Nanobody variants against a Flavobacterium L7/L12 domain protein

The target is a ribosomal protein L7/L12 C-terminal domain-containing protein from Flavobacterium.

Target sequence: MANQIKDPIQLQVKQKEMVKIIFDGWEVGMKKIPFVKLLNERASLSLTDAKKLKDRLVDDNEIVEIKVINENLAKEILKEAQKLKVKGKILFD

Starting nanobody, numbered sequentially along the chain: QLQLVESGGGLVQAGGSMRLSCAASRNISSDSVGWHRQAPGKQRELVAKITPVVTIYADSVKGRFTISRDNTKNTVYLQMNSLKVEDTAVYYCAASPKSDDKEYWGQGTQVTVSS

A model of the two together, with the target as the first chain:
């Protein structure tokens, strides 16, 4: 039954729920460097990519989204981002 | 110390599909790896990025392109569906180790979408 899974790696990818975080703004006093570090540490983005994402949000005023492998990680990332005065929400689609 | 080799490009009709591969010279399962593209006369732009825990897509390709990683082959793929003429570009694979701010780039592979 459970052992009929042909490829554990493929099943791991298929069974993981991707959850979307939308970062749609920031407040005065946003902690930019800590946000880059948060993305590096929790989203496993390189520092280069985390900086580029922060620049899109802050300098270009873009709405930025990332898809995360599970809901608990997404909630943790969003919670920490909000402590750093980044605005955002989670979408369950 | 990282070499990336793209493959899979070529000529395809609009509406068609194509898969690009990026083979790495070492394990990249923990890296931030992605695809960029550069059309003639334009700046290079991000297409898609994958890490162990997130994916990111440019708005222009969402719903049409899928980035994926094969843990056993040190390879990242870009599946491109519903191709449009404006997707014509040289596509580059790029990787950044999580703890390193160096970026490593492949040589690029041409994708040409004809109407």
């Amino acid at each position: 039954m459970a052992n009929q899974i042909k490829d554990p790696i493929q099943l791991q990818v298929k069974q993981k729920e991707m959850v979307k975080i939308i970062f749609d703004g920031w407040e005065v006093g946003m902690k930019k460097i800590p946000f880059v570090k948060l993305l590096n540490e929790r989203a496993s983005l390189s520092l280069t990519d985390a900086k580029k994402l922060k620049d899109r949000l802050v300098d270009d005023n873009e709405i930025v989204e990332i898809k995360v492998i599970n809901e608990n990680l997404a909630k943790e990332i969003l919670k920490e981002a909000q402590k750093l005065k980044v605005k955002g929400k989670i979408l369950f689609d | 110390q990282l070499q990336l080799v793209e493959s899979g490009g070529g000529l395809v009709q609009a509406g068609g599909s194509m898969r690009l591969s990026c083979a790495a010279s070492r394990n990249i399962s923990s890296d931030s790896v992605g695809w960029h593209r550069q059309a003639p006369g334009k700046q290079r732009e991000l297409v898609a990025k994958i890490t162990p825990v997130v994916t990111i897509y440019a708005d222009s390709v969402k719903g049409r392109f899928t980035i994926s990683r094969d843990n056993t082959k040190n390879t990242v793929y870009l599946q491109m569906n519903s191709l449009k003429v404006e997707d014509t570009a040289v596509y580059y694979c790029a990787a950044s180790p999580k703890s390193d701010d160096k970026e490593y780039w492949g040589q690029g592979t041409q994708v040409t979408v004809s109407s």

Every structure here is predicted, and every binding outcome is computed from those structures rather than measured.

What happens when the binder takes S32D and T55W together? Ser32 in CDR1 rests against target Leu45 and Ser46 and hydrogen-bonds to Asp49, while Thr55 in CDR2 pairs its backbone with that of target Lys67. Predicted binding is far weaker, and no reliable pose emerges. An aspartate beside target Asp49 would plausibly be repelled, but this step cannot separate the two edits. The starting design remains the incumbent, the best so far.

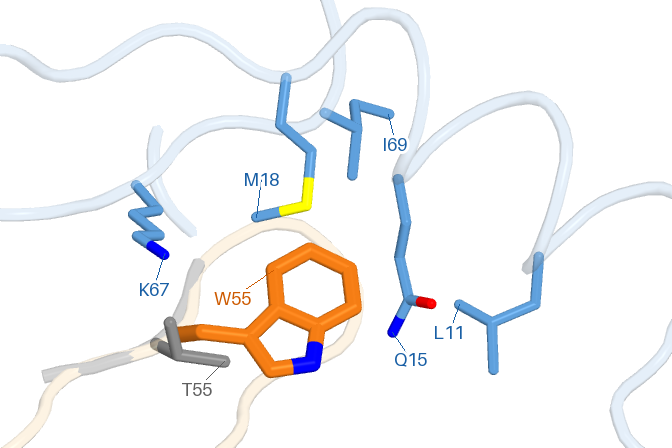
T55W is shown near target Met18, Lys67 and Ile69, with the old side chain gray, the new one orange and target residues blue. Dashes in these pictures mark polar contacts in a single prediction; the description keeps to bonds found in a majority of the models.

Binder Lys49 in CDR2 forms a salt bridge with target Asp49, so what does K49N do? Predicted affinity increases, and the edit is carried forward. Asn49 hydrogen-bonds to the same aspartate, while binder Val54 loses contact with target Leu45. Perhaps a short, neutral amide is easier to accommodate here than a long, charged lysine.

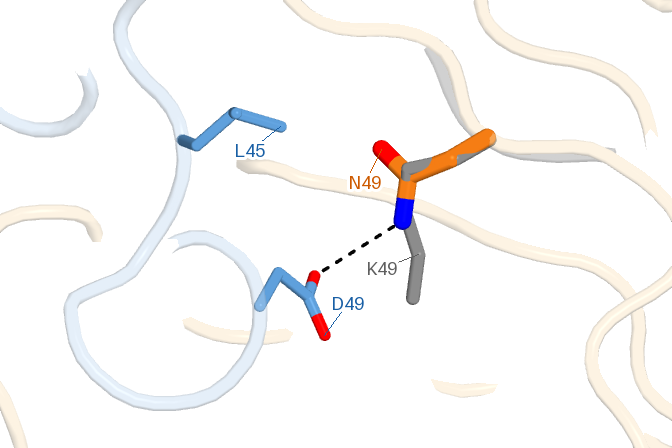
K49N is shown beside target Leu45 and Asp49.

In CDR3, binder Lys98 hydrogen-bonds through its backbone to target Asn40. Does changing the side chain with K98Q matter? The edit is computed to be strongly unfavorable, leaving the binder without a dependable placement. Glutamine has the same backbone groups, so the lysine side chain probably contributes something beyond that bond.

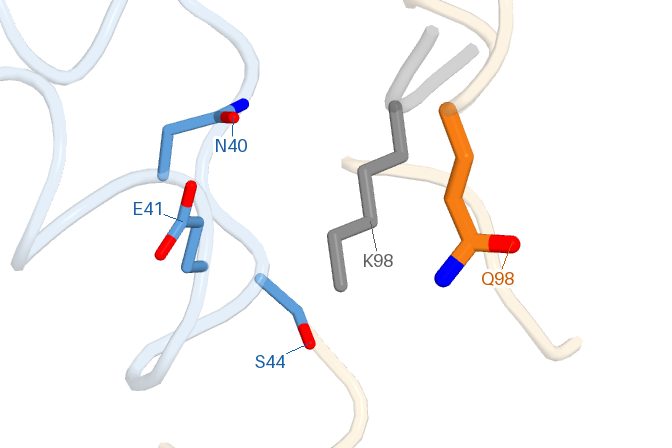
K98Q is overlaid on the incumbent's pose, near target Asn40, Glu41 and Ser44.

How about I56W, which enlarges a CDR2 side chain lying against target Leu45 and Ile66? Predicted affinity decreases sharply, and the complex has no convincing arrangement. Both residues are hydrophobic, so the likely problem is shape: a rigid indole may not fit where isoleucine does.

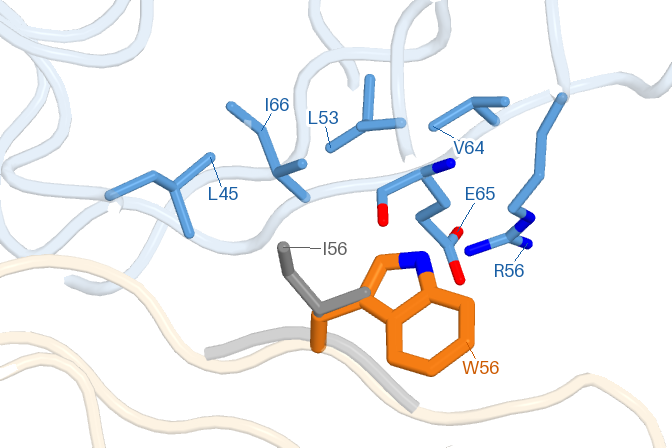
I56W is overlaid on the incumbent's pose, near target Leu45, Glu65 and Ile66.

What if V54T and I56N make two CDR2 positions polar at once? Binder Val54 touches target Ala43, Lys67 and Val68, and binder Ile56 touches target Leu45 and Ile66. Predicted binding is weaker, so neither edit is kept. The binder docks differently, with Thr54 hydrogen-bonding to the backbone of target Asp24, and Asn56 bonding to target Glu27 and touching Lys87. The original site seems to depend on nonpolar contact from one or both positions.

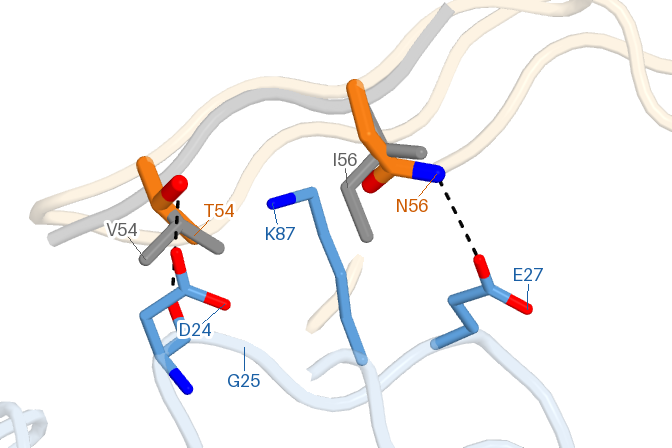
V54T and I56N appear near target Asp24, Glu27 and Lys87, with the earlier binder overlaid on the variant's pose.

How does a small hydrophobic residue fare in place of binder Lys98, whose backbone bonds to target Asn40? With K98V, predicted binding is much weaker, and no trustworthy pose is found. A polar and a nonpolar replacement now behave alike, which suggests a role for lysine's charge or reach.

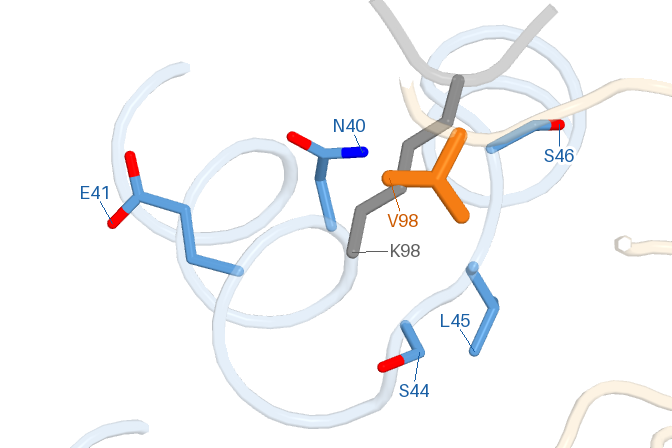
K98V is shown with target Asn40, Glu41 and Ser44.

Binder Thr55 meets target Lys67 backbone to backbone, so what should we expect from T55L? This edit is computed to be favorable and joins K49N in the incumbent. Leu55 keeps the backbone bond and adds contact with target Met18, although binder Val54 no longer touches target Lys67. The gain probably comes from placing a longer nonpolar side chain against the methionine.

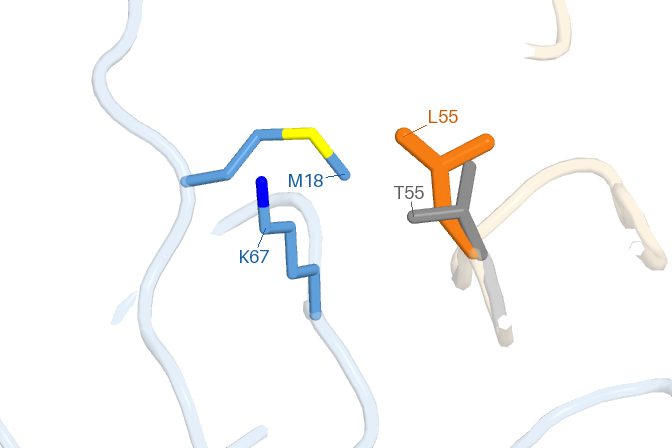
T55L appears beside target Met18 and Lys67, with the earlier binder overlaid on the variant's pose.

Binder Thr51 in CDR2 hydrogen-bonds to the backbone of target Ala43 and nestles against Ser44 and Leu45. What follows from T51F? There is a large decrease in predicted affinity, and the binder's position becomes uncertain. Phenylalanine has no hydroxyl to offer the target backbone, and its ring is probably too big for this spot.

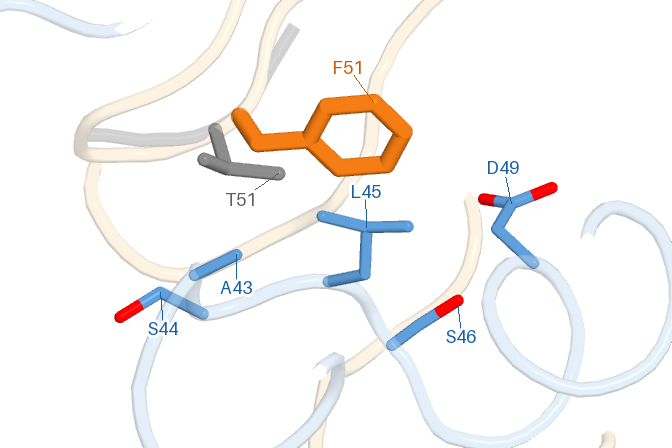
T51F is shown against target Ala43, Ser44 and Leu45.

What does V54T do alone, now that binder Val54 lies against target Ala43 and Val68? Predicted binding is weaker, and valine stays. Thr54 keeps both contacts and even adds a hydrogen bond to the backbone of target Ala43, while binder Pro52 loses touch with target Ser44. Since threonine and valine are similar in shape, a reasonable inference is that the new bond does not repay the cost of taking a hydroxyl out of water.

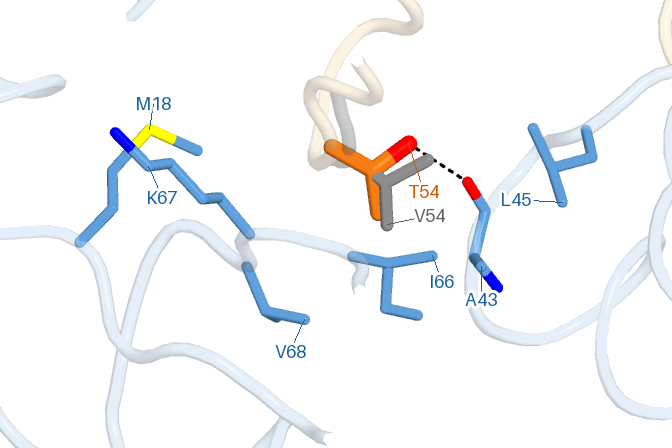
V54T is shown among target Ala43, Leu45 and Val68.

And what if V54G is paired with K98T? Binder Val54 still touches target Ala43 and Val68, while binder Lys98 lies against target Asn40 and Ser44 and keeps its backbone bond. The pair is computed to be highly unfavorable, with no credible docking. Glycine removes a nonpolar side chain and threonine removes a charge, and either loss could be responsible.

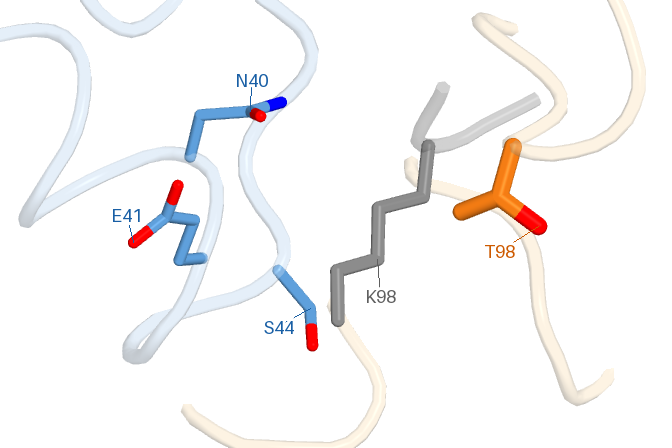
K98T is overlaid on the incumbent's pose, near target Asn40, Glu41 and Ser44.

Binder Asp100 in CDR3 makes no lasting contact with the target. What comes of D100G? Predicted affinity increases, and this variant becomes the incumbent. Gly100 makes no lasting contact either, and binder Asn49 loses its hydrogen bond to target Asp49, so the contacts do not explain the gain. Glycine may let the loop bend more comfortably, or shedding a negative charge may help.

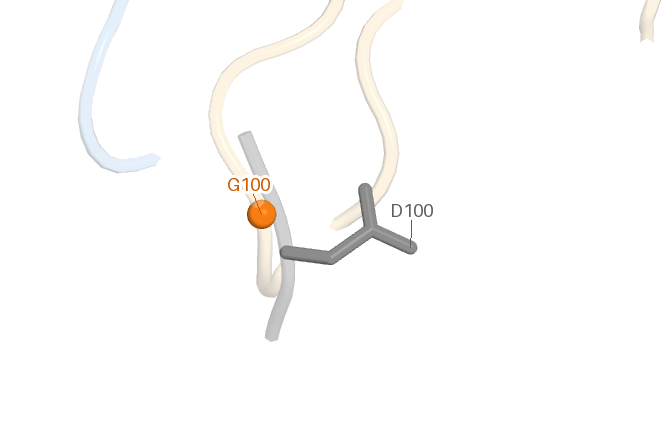
D100G is shown with no target residue close enough to be drawn.

With that glycine nearby, how does K98P fare, given that binder Lys98 bonds to target Asn40 and touches Ser44? Predicted binding is weaker, so lysine is retained. Pro98 only grazes target Asn40, and the lost bond and contact may account for the decline. They do not explain why proline costs less than glutamine or valine, though those were tried on an earlier incumbent.

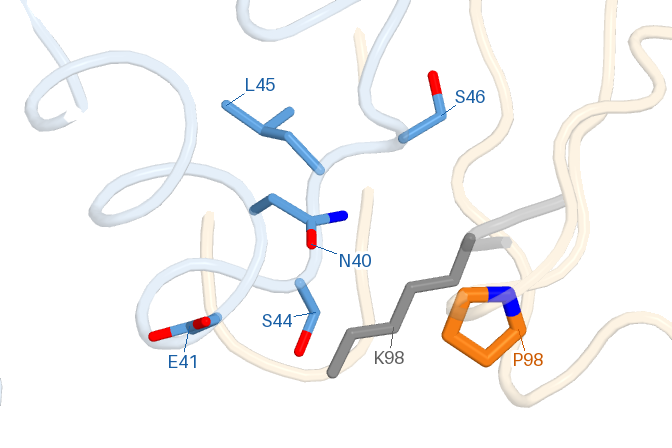
K98P is shown with target Asn40, Glu41 and Ser44.

Binder Ser32 touches target Leu45 and Ser46 and hydrogen-bonds to the acidic Asp49. What happens when S32R puts a positive charge there? Predicted affinity decreases steeply. Arg32 forms no salt bridge with the aspartate, instead bonding to the backbone of target Ser44 and lying along Ser44, Leu45 and Ser46. The pose shifts: binder Asn49 regains its bond to target Asp49, but binder Pro52 parts from target Ser44, and binder Tyr57 and Lys98 lose their bonds to target Gln15 and Asn40, respectively. Arginine appears too long for the space serine occupies.

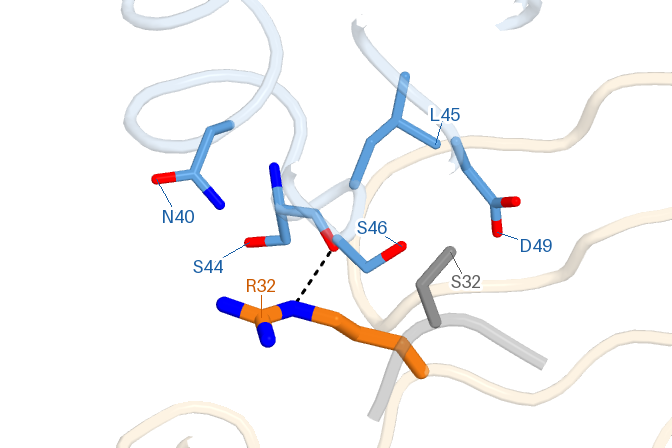
S32R is shown near target Ser44, Leu45, Ser46 and Asp49.

What about enlarging two CDR2 residues with V53L and L55W? Binder Val53 touches target Ala43, Ile69 and Leu73, and binder Leu55 now touches target Gln15 and Met18. Their backbones pair with target Ile69 and Lys67, respectively. Predicted binding is stronger, and both edits enter the incumbent.

Both backbone bonds persist. Leu53 rests against target Ala43, Ser44 and Leu73, while Trp55 spreads over target Met18, Lys67 and Ile69. Binder Val54 regains target Leu45, although binder Tyr57 and Ile67 lose hydrogen bonds to target Gln15. Broader nonpolar coverage is the likely benefit, but neither edit can be credited alone. Since tryptophan fits here, S32D becomes the likelier cause of the first step's result.

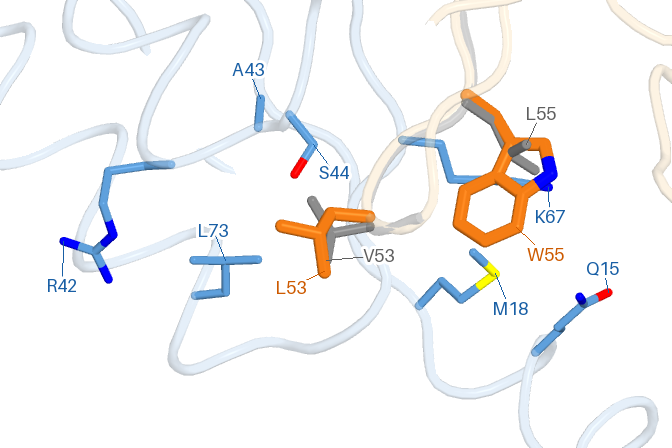
V53L and L55W are shown with target Met18, Ala43, Ser44, Lys67 and Leu73.

What if L53V restores the valine while S96E adds an acid to CDR3? Binder Leu53 contacts target Ala43, Ser44 and Leu73, and binder Ser96 only brushes target Ser46, Thr48 and Asp49. Predicted affinity is essentially unchanged, and the incumbent stands. Val53 trades target Ser44 for Ile69, and Glu96 touches target Ser46 and hydrogen-bonds to Thr48. Binder Lys98 gains contact with target Asn40 and Glu41, including a bond to the latter's backbone, but binder Asp101 loses its backbone bond to target Thr48. These gains and losses may simply cancel.

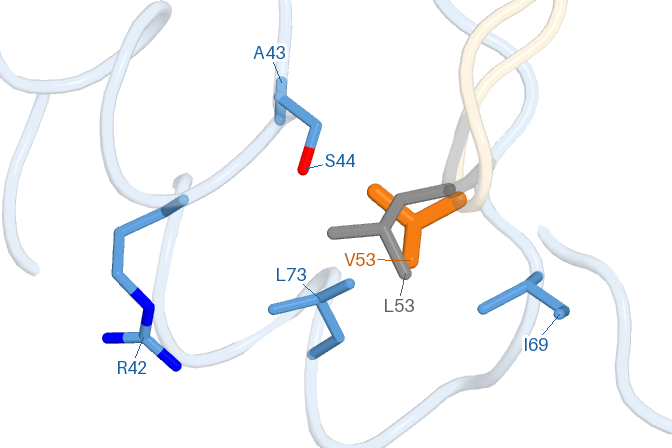
L53V is shown among target Ala43, Ser44, Ile69 and Leu73.

How do S32H and V54D fare together? Binder Ser32 sits against target Leu45, Ser46 and Asp49, bonding to the aspartate, and binder Val54 touches target Ala43, Leu45 and Val68. The combination is computed to be very unfavorable and yields no reliable pose. Histidine may crowd the serine's site, and aspartate would put a charge on a nonpolar patch, but their effects cannot be separated.

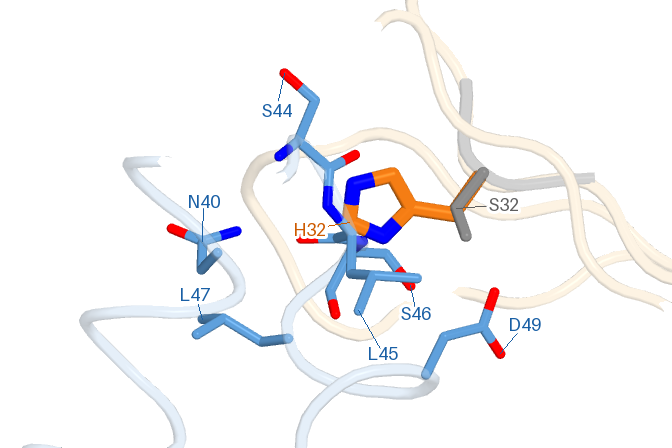
S32H is overlaid on the incumbent's pose, near target Leu45, Ser46 and Asp49.

The best design of the series carries K49N, V53L, T55W and D100G, and its predicted binding is far stronger than that of the start.

Final sequence: QLQLVESGGGLVQAGGSMRLSCAASRNISSDSVGWHRQAPGKQRELVANITPLVWIYADSVKGRFTISRDNTKNTVYLQMNSLKVEDTAVYYCAASPKSGDKEYWGQGTQVTVSS

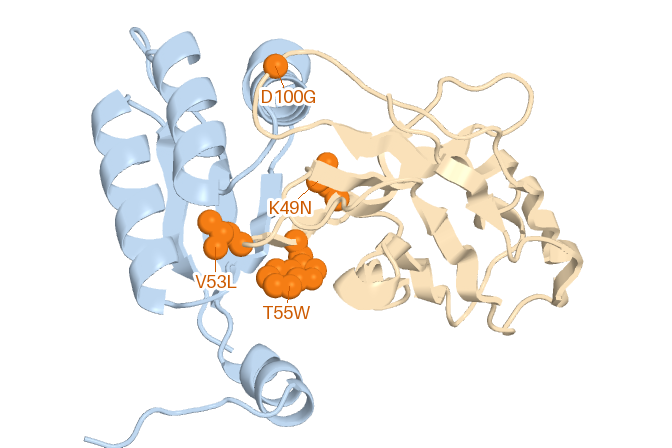
The whole final complex is shown with the target pale blue, the binder pale orange and the side chains that differ from the start as orange spheres.

So what does this target want from a binder? The predictions favor a CDR2 that pairs its backbone, at positions 53 and 55, with target Ile69 and Lys67, and surrounds those bonds with nonpolar side chains. That means leucine or perhaps valine at 53, valine at 54, a large hydrophobic residue such as tryptophan at 55 to cover target Met18, and isoleucine at 56. Along the target stretch from Ala43 to Asp49, they favor small polar binder residues: Ser32, Thr51, and asparagine over lysine at 49.

In CDR3 the predictions favor Lys98, beside target Asn40 and Ser44, and glycine at 100. The final model also holds salt bridges from binder Lys62 to target Glu65 and from binder Glu103 to target Lys52, though no step tests them. The changes to avoid are bulk at binder positions 32, 51 and 56, polarity at 54, replacement of Lys98, and probably an acid at 32.